# Designing an antibody Fv against an archaeal DUF1805 domain-containing protein

Target sequence: MDEISFEGKKYIALKQDIGNLPLIVVKAKKGYIACSYIDKETAERVGDIAAFVSGVKCLDDMKKAKIRVATTWAEDLGIREGMSVKKALELMDIE

Starting Fv: VH: QVELVQSGAEVKKPGESLKISCKGSGYNIKNYLFGWVRQAPGKGLEWMGIIRLSINATRYSPSFQGQVTISADKSISTAYLQWSSLKASDTAMYYCATLEFPMQAFDYWGQGTLVTVSS VL: DIALTQPASVSGSPGQSITISCTGTSSDVGVKLIISWYQQHPGKAPKLMIYDDSKRASGVSNRFSGSKSGNTASLTISGLQAEDEADYYCSSYISKTHSVVFGGGTKLTVL

Predicted starting complex, target first:
């Protein structure tokens, strides 16, 4: 398991080469942000608190990525399309 | 298996407060939605609201918004339904039930808590 | 706004098949209702019978089947037995709004 840091705050991350792009997931306390290999509709069905990005090729790409779409439970935390990954992770970490 | 155990029957007077409970046990119970369902004597099932214990998020039916408070203590896997001032029309059976997300249906039900409000 | 409409009562004789309908009304374009069915005997908690429109819950007899066509879901009970006499409710969990709706219930009488 890797880590990614946003201005000193650390999150558990996964990066695994699986096809033409890597599988990338960043885990927060209440949910996760992932590449679009993870299907949003499936995450929605299973009740995940999740948001998704496109076009990321490495963990550092997550630092400048924007939320493409979020599950309705993630939207309950205030996560919206166009939001930075940093901000979305902060919302997923509020107690 | 999931099991839901509700607090015992209550006999109350109008204007009194009340808090009833639903304790869940079983594998992965904290990831379930807990729902409260009212059934007045001789009437149908009415959904009152739900709570997701893991994030303490609630949703109320419009008919019950502002009428009751749904809360939880996730450390003991317990959901609560609370009235600040009971009315005679609150006389009903109150069920808790759990929804597992893949099923999107209430697969486990508590035994019910009968609340009687009369002067 | 989503409402589920059921007939107030249905009846049948032992051995017959009966169908209970559940018609959804929704003003929201693109909202697809996924229907579950509950059985309730007098004085008892509801029991889940059918979920995801047509899947039987664990331990439910194959005499119970669910289907849906358009906005109308159906619960069919074949080989009707005395113990099937109960109230039946359709319901839907709406994931977009994290809300639940119940139909008004149908009282099944076995004559």
């Amino acid at each position: 398991m890797d880590e990614i840091s946003f201005e000193g705050k650390k999150y558990i991350a996964l990066k695994q080469d699986i096809g033409n792009l890597p599988l990338i997931v960043v885990k927060a306390k209440k949910g996760y942000i992932a590449c679009s290999y993870i299907d949003k509709e499936t995450a929605e069905r299973v009740g995940d608190i999740a948001a998704f990005v496109s076009g990321v090729k490495c963990l550092d790409d997550m630092k400048k990525a924007k939320i493409r779409v979020a599950t309705t439970w993630a939207e309950d935390l205030g996560i919206r399309e166009g939001m930075s990954v940093k901000k979305a992770l902060e919302l997923m970490d509020i107690e | 298996q999931v099991e839901l155990v509700q607090s015992g029957a209550e006999v109350k007077k109008p204007g009194e407060s009340l808090k009833i409970s639903c304790k869940g046990s079983g594998y992965n119970i904290k990831n379930y939605l807990f729902g409260w369902v009212r059934q007045a004597p001789g009437k149908g099932l009415e959904w009152m609201g739900i709570i997701r214990l893991s994030i303490n998020a609630t949703r109320y039916s419009p008919s019950f918004q502002g009428q009751v408070t749904i809360s939880a203590d996730k450390s003991i896997s317990t959901a609560y339904l609370q009235w600040s001032s009971l009315k005679a029309s609150d006389t009903a059976m109150y069920y808790c039930a759990t929804l597992e997300f893949p099923m999107q249906a209430f697969d486990y039900w508590g035994q019910g808590t009968l609340v009687t409000v009369s002067s | 706004d989503i409402a589920l409409t059921q007939p107030a009562s249905v009846s049948g004789s032992p051995g017959q098949s009966i169908t209970i309908s559940c018609t959804g009304t929704s003003s929201d374009v693109g909202v697809k209702l996924i229907i579950s069915w509950y059985q309730q005997h007098p004085g008892k908690a509801p029991k889940l019978m059918i979920y995801d429109d047509s899947k039987r819950a664990s331990g439910v007899s194959n005499r119970f089947s669910g289907s849906k066509s358009g906005n109308t879901a159906s619960l069919t009970i074949s080989g009707l037995q005395a113990e099937d006499e109960a109230d039946y409710y359709c319901s839907s969990y709406i994931s977009k709004t994290h809300s639940v709706v119940f139909g008004g219930g149908t009282k099944l009488t076995v004559l």

The target is a DUF1805 domain-containing protein from Archaea, possibly just one domain of it. Binder residues are labelled HC (heavy chain) or LC (light chain), and unlabelled residues are the target's. Numbering is sequential along each chain and follows no antibody scheme.

The site centres on Trp73, a helix residue surrounded by HC Leu33, HC Arg52, HC Ile55, HC Phe101 and LC His98. The heavy chain also reaches Lys30, Val46, Gly47 and Ile49. Salt bridges join HC Arg59 to Asp76 and LC Asp52 to Arg45.

Each step is compared with the parent sequence, the best design so far. All structures and changes in binding are computed, not measured.

## 1. HC Ser54Leu + LC Ile94Leu

Neither HC Ser54 in CDR-H2 nor LC Ile94 in CDR-L3 keeps in contact with the target. Following these replacements, the complex shows improved predicted binding, and both are carried forward.

HC Leu54 grazes Lys30 and Ile49, while LC Leu94 makes no lasting contact. HC Ala57 settles against Asp76, and framework residue HC Lys74 approaches the like-charged Lys30. The LC Asp52 salt bridge disappears, as do hydrogen bonds from LC Ser95 to Thr72 and LC His98 to Asp76. These mixed changes do not clearly explain the gain.

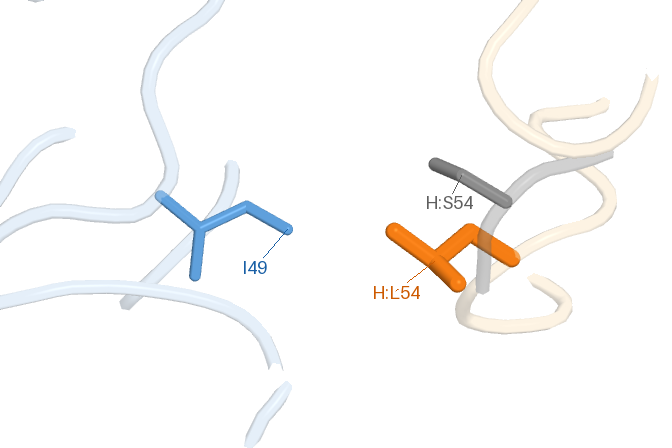
HC Ser54Leu, with the old side chain in gray, the new one in orange and target Ile49 in blue. In every panel, a dashed line is a polar contact in that particular model; only those that persist from model to model count as bonds in the text.

## 2. LC Val29Pro

LC Val29, in CDR-L1, has no regular partner on the target. In this model, proline appears to leave the binder no better or worse at binding, so the parent sequence stays. The new residue has no partner either, which probably explains the tolerance.

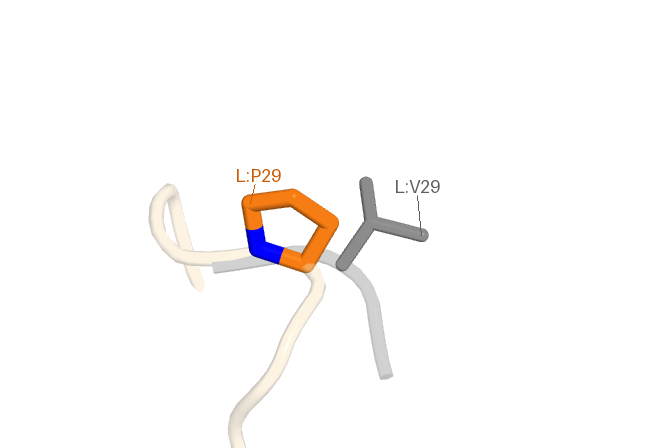
LC Val29Pro, with no target residue near enough to draw.

## 3. HC Leu54Ser + LC Val31Ile

HC Leu54 brushes Lys30 and Ile49, whereas LC Val31 in CDR-L1 makes no lasting contact. For the binder carrying both replacements, predicted association is disfavored relative to the parent sequence, and neither is kept.

The restored serine only grazes Lys30, and LC Ile31 finds no partner. Losing the light touch on Ile49 may matter, but the two effects cannot be separated.

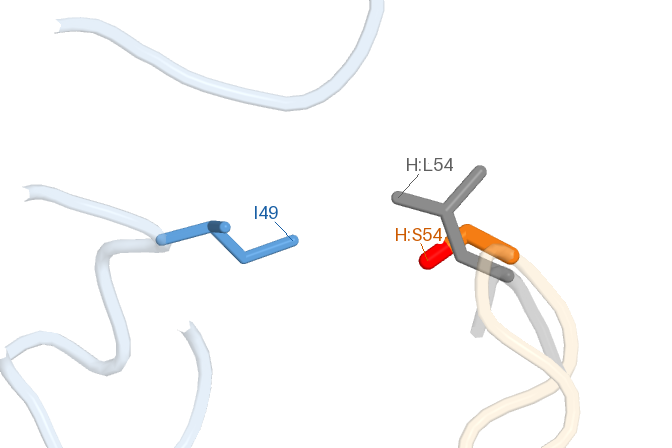
HC Leu54Ser beside target Ile49.

## 4. HC Arg52Ser + HC Phe101Leu

HC Arg52 in CDR-H2 hydrogen-bonds to the Gly47 backbone and lies against Ile49 and Trp73. HC Phe101 in CDR-H3 covers Val46, Gly47 and Trp73. This variant's computed binding is weaker than that of the parent sequence, and it is dropped.

Of those partners, HC Ser52 keeps only Trp73 and HC Leu101 only Gly47. HC Ala57 also leaves Asp76. The smaller side chains probably cover the centre of the site less well.

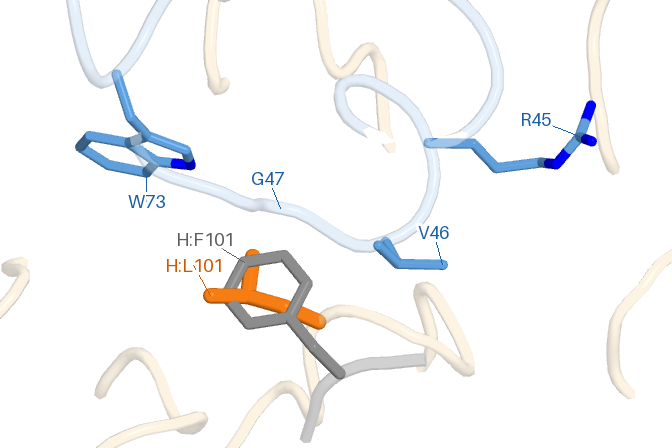
HC Phe101Leu with target Arg45, Val46, Gly47 and Trp73.

## 5. HC Arg52Pro + HC Arg59Leu

Both arginines lie in CDR-H2, where HC Arg52 engages Gly47, Ile49 and Trp73 and HC Arg59 pairs with Asp76. In this variant, the predicted interaction is greatly weakened, and the parent sequence stands.

The binder cannot be placed reliably, so its contacts are unknown. Proline cannot supply arginine's hydrogen bond and may distort the loop, though either replacement could contribute.

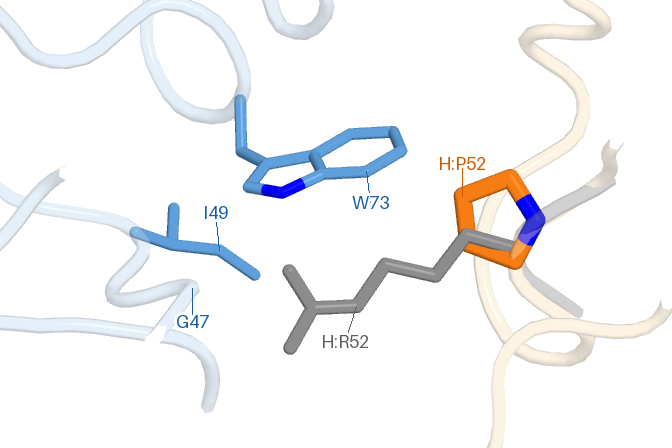
HC Arg52Pro laid onto the parent's pose, with target Gly47, Ile49 and Trp73.

## 6. HC Leu54Asp + HC Gln104Asn

HC Leu54 lightly touches Lys30 and Ile49, and HC Gln104 in CDR-H3 just reaches Arg45. Following these replacements, the complex shows essentially unchanged predicted binding, and neither is adopted.

HC Asp54 skims Lys30, Ile49 and Glu95. Hydrogen bonds form from HC Asn104 to the Arg45 backbone and from HC Lys74 to the Glu95 backbone, but HC Phe101 comes off Trp73. The polar gains may offset the lost packing.

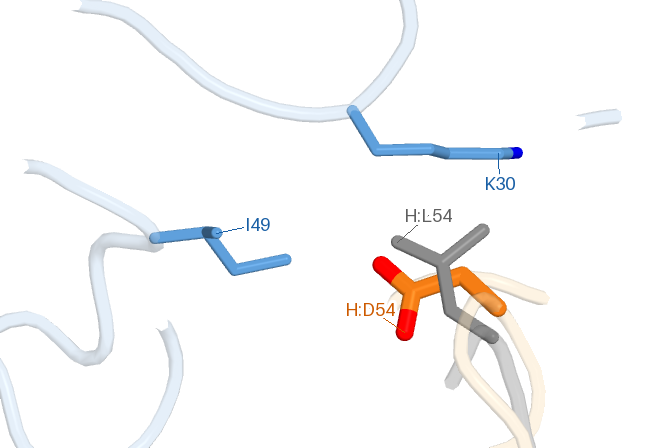
HC Leu54Asp near target Lys30 and Ile49.

## 7. HC Ile50Asp + LC Tyr93Lys

HC Ile50 in CDR-H2 and LC Tyr93 in CDR-L3 each make glancing contact with Trp73. In this model, the pair appears to leave the binder far worse at binding, and it is discarded.

No dependable structure emerges. Both replacements put charge beside a largely nonpolar ring, where shedding water is probably costly. They may also disturb packing within the Fv.

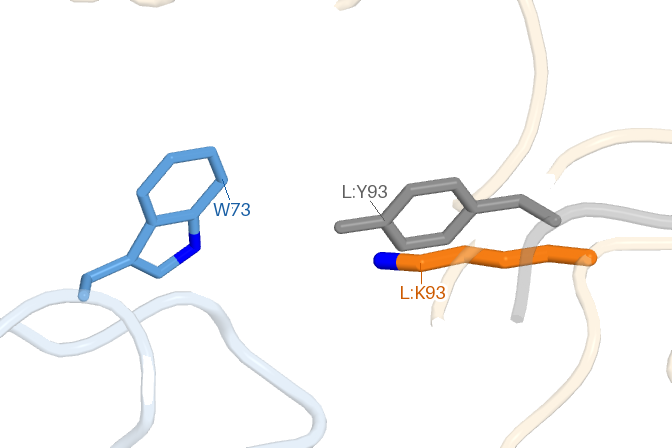
LC Tyr93Lys laid onto the parent's pose, with target Trp73.

## 8. HC Arg52Leu + HC Pro102Glu

HC Arg52 spans Gly47, Ile49 and Trp73, while HC Pro102 in CDR-H3 has no persistent contact in this parent. For the binder carrying both replacements, modelled association is disfavored, so the parent sequence remains.

HC Leu52 retains only Trp73, and HC Glu102 grazes Val46. HC Ile50 closes on Trp73 and HC Gln104 on Arg45, but HC Phe101 loses Trp73. Leucine's inability to hydrogen-bond to Gly47 is a plausible cause, although the glutamate may share responsibility.

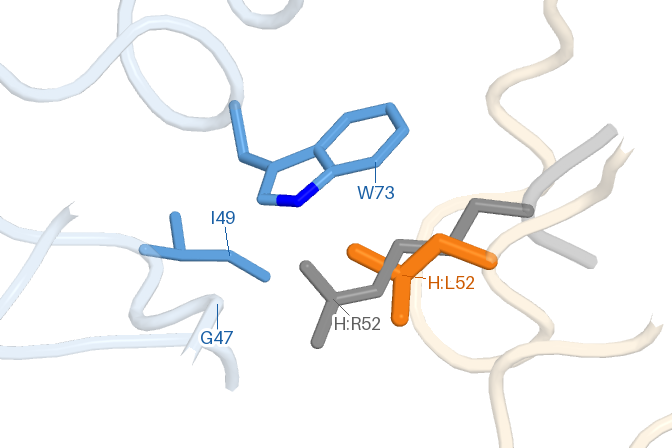
HC Arg52Leu with target Gly47, Ile49 and Trp73.

## 9. LC His98Lys

LC His98, in CDR-L3, rests against Thr72 and Trp73 and hydrogen-bonds to both. The lysine variant's computed binding is stronger than that of the parent sequence, and it becomes the new parent.

LC Lys98 keeps that packing, hydrogen-bonds to Thr72, including its backbone, and forms a salt bridge with Asp76. Lysine likely suits this spot because its hydrocarbon stem can lie along the surface while its charged tip reaches oxygen atoms.

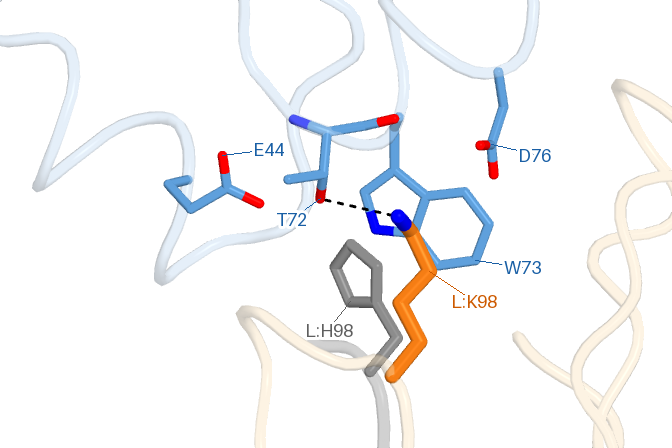
LC His98Lys with target Glu44, Thr72, Trp73 and Asp76.

## 10. HC Arg59Trp

HC Arg59 forms a salt bridge with Asp76. In the tryptophan variant, the predicted interaction is greatly weakened, and the replacement is rejected.

HC Trp59 presses on Trp73 and Asp76 without a salt bridge. HC Arg52 loses Ile49, HC Ala57 loses Asp76, and a salt bridge between LC Lys96 and Glu41 breaks. Such scattered losses suggest that the bulky ring shifts the binder's seating.

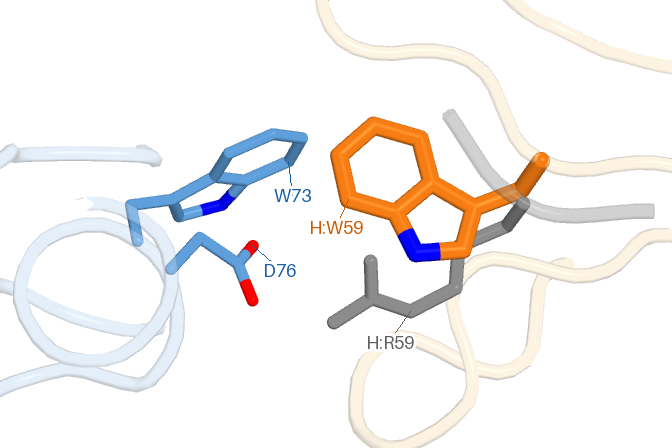
HC Arg59Trp beside target Trp73 and Asp76.

## 11. HC Ile55Leu

HC Ile55, in CDR-H2, sits on the hydrophobic patch of Ile49, Trp73 and Leu77. In this model, leucine appears to leave the binder worse at binding, so isoleucine stays.

HC Leu55 keeps Ile49 and Trp73 but misses Leu77. HC Leu54 no longer lies against Lys30, nor HC Ala57 against Asp76, and HC Gln104 loses a hydrogen bond to the Arg45 backbone. As leucine and isoleucine are isomers, shape probably makes the difference.

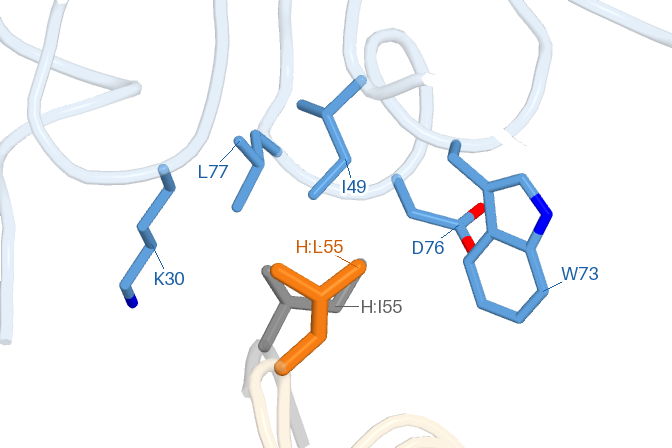
HC Ile55Leu among target Lys30, Ile49, Trp73, Asp76 and Leu77.

## 12. LC Ser95Thr

LC Ser95, in CDR-L3, only skims Glu44, Arg45 and Thr72. For the binder carrying threonine, predicted association is on par with the parent sequence, which is retained. LC Thr95 leans on Arg45, but one extra methyl group apparently adds too little to matter.

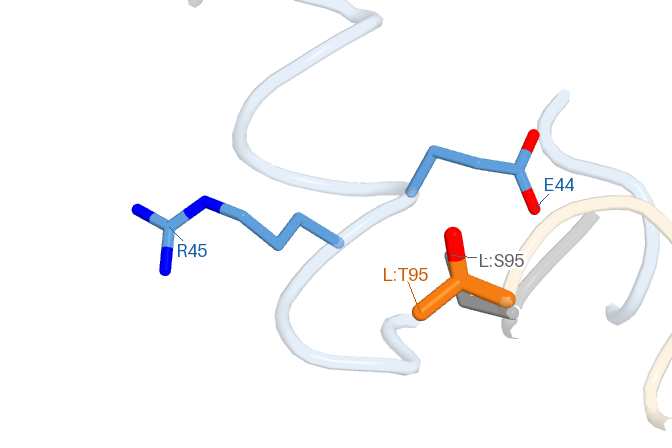
LC Ser95Thr beside target Glu44 and Arg45.

## 13. HC Ile55Phe + LC Lys98Trp

HC Ile55 contacts Ile49, Trp73 and Leu77, while LC Lys98 engages Thr72, Trp73 and Asp76. This variant's computed binding is far weaker than that of the parent sequence, and it is set aside.

Its placement is too uncertain to assign contacts. The large rings may crowd Trp73, and tryptophan lacks lysine's charge, but neither replacement can be singled out.

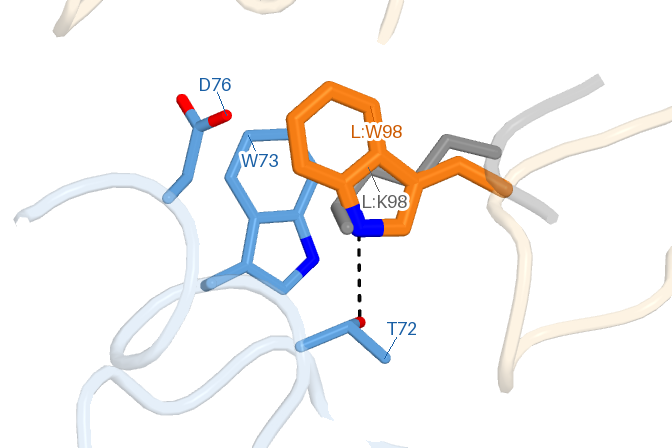
LC Lys98Trp with target Thr72, Trp73 and Asp76.

## 14. LC Ser95Tyr

LC Ser95 still makes only faint contact with Glu44, Arg45 and Thr72. Following its replacement by tyrosine, the complex shows improved predicted binding, and the change is carried forward.

LC Tyr95 lies against Glu44 and Arg45 and hydrogen-bonds to Glu41, which loses its salt bridge with LC Lys96. The ring and its hydroxyl seem to span a stretch of helix that serine and threonine are too short to cover.

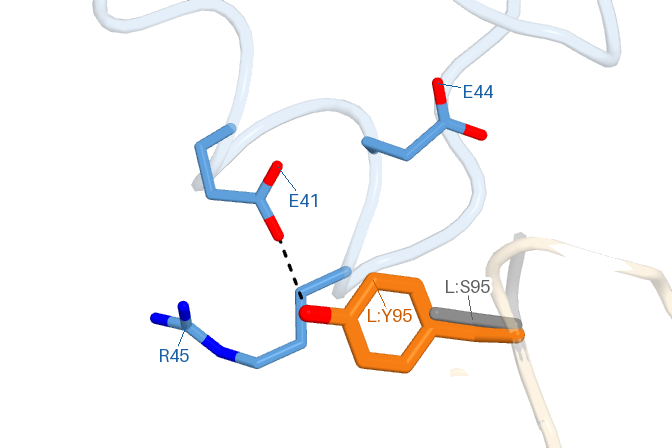
LC Ser95Tyr with target Glu41, Glu44 and Arg45.

## 15. HC Arg59Lys

HC Arg59 is paired with Asp76. In the lysine variant, the predicted interaction is preserved at about the same strength, and the parent sequence stays.

HC Lys59 holds no lasting contact, so the salt bridge appears dispensable in this parent. That points to bulk as the likelier problem with tryptophan in step 10.

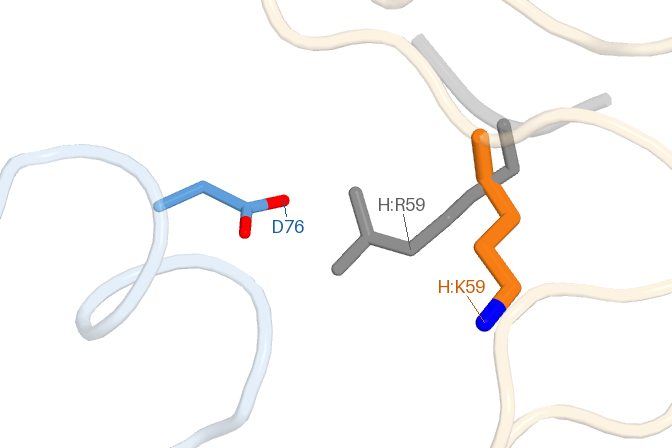
HC Arg59Lys near target Asp76.

## 16. HC Ile55Tyr

HC Ile55 rests on Ile49, Trp73 and Leu77. In this model, tyrosine appears to leave the binder far worse at binding, and it is not kept.

Like leucine, HC Tyr55 retains Ile49 and Trp73 but misses Leu77. HC Leu54 comes off Lys30 and HC Ala57 off Asp76, although LC Lys96 regains its salt bridge with Glu41. The larger, more polar side chain probably fits the patch poorly and displaces the loop.

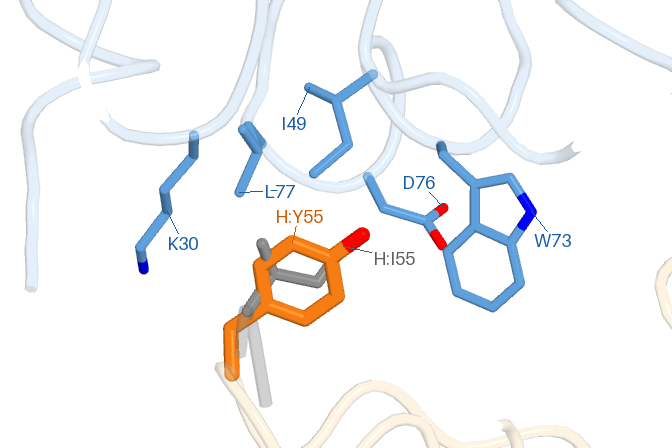
HC Ile55Tyr among target Lys30, Ile49, Trp73, Asp76 and Leu77.

## The final design

The best design carries HC Ser54Leu + LC Ile94Leu + LC Ser95Tyr + LC His98Lys. It is predicted to bind far better than the starting Fv, and its interface is modelled with confidence.

Final Fv: VH: QVELVQSGAEVKKPGESLKISCKGSGYNIKNYLFGWVRQAPGKGLEWMGIIRLLINATRYSPSFQGQVTISADKSISTAYLQWSSLKASDTAMYYCATLEFPMQAFDYWGQGTLVTVSS VL: DIALTQPASVSGSPGQSITISCTGTSSDVGVKLIISWYQQHPGKAPKLMIYDDSKRASGVSNRFSGSKSGNTASLTISGLQAEDEADYYCSSYLYKTKSVVFGGGTKLTVL

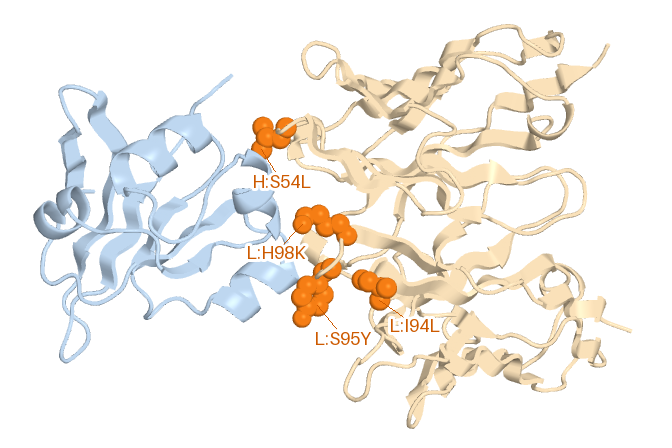
The whole final complex, with the target in pale blue, the binder in pale orange and side chains that differ from the start as orange spheres.

## What this target wants

The predictions favor a close fit around Trp73, supplied by HC Leu33, HC Arg52, HC Ile55, HC Ala57, HC Phe101 and LC Lys98. At HC 55 they prefer isoleucine, which also reaches Leu77. Arginine at HC 52, with its bond to the Gly47 backbone, and phenylalanine at HC 101 seem worth keeping, though neither is replaced alone.

In CDR-L3, they favor lysine at LC 98 against Thr72 and Trp73, although its Asp76 salt bridge does not persist in the final model. They also favor tyrosine at LC 95, reaching Glu41, Glu44 and Arg45. HC 59 accepts arginine or lysine, while the separate contributions of HC Leu54 and LC Leu94 remain unresolved.

The predictions disfavor aromatic bulk at HC 55 and HC 59. On the weaker evidence of paired replacements, they also argue against tryptophan at LC 98, shorter side chains or proline at HC 52, and charges beside Trp73 at HC 50 and LC 93.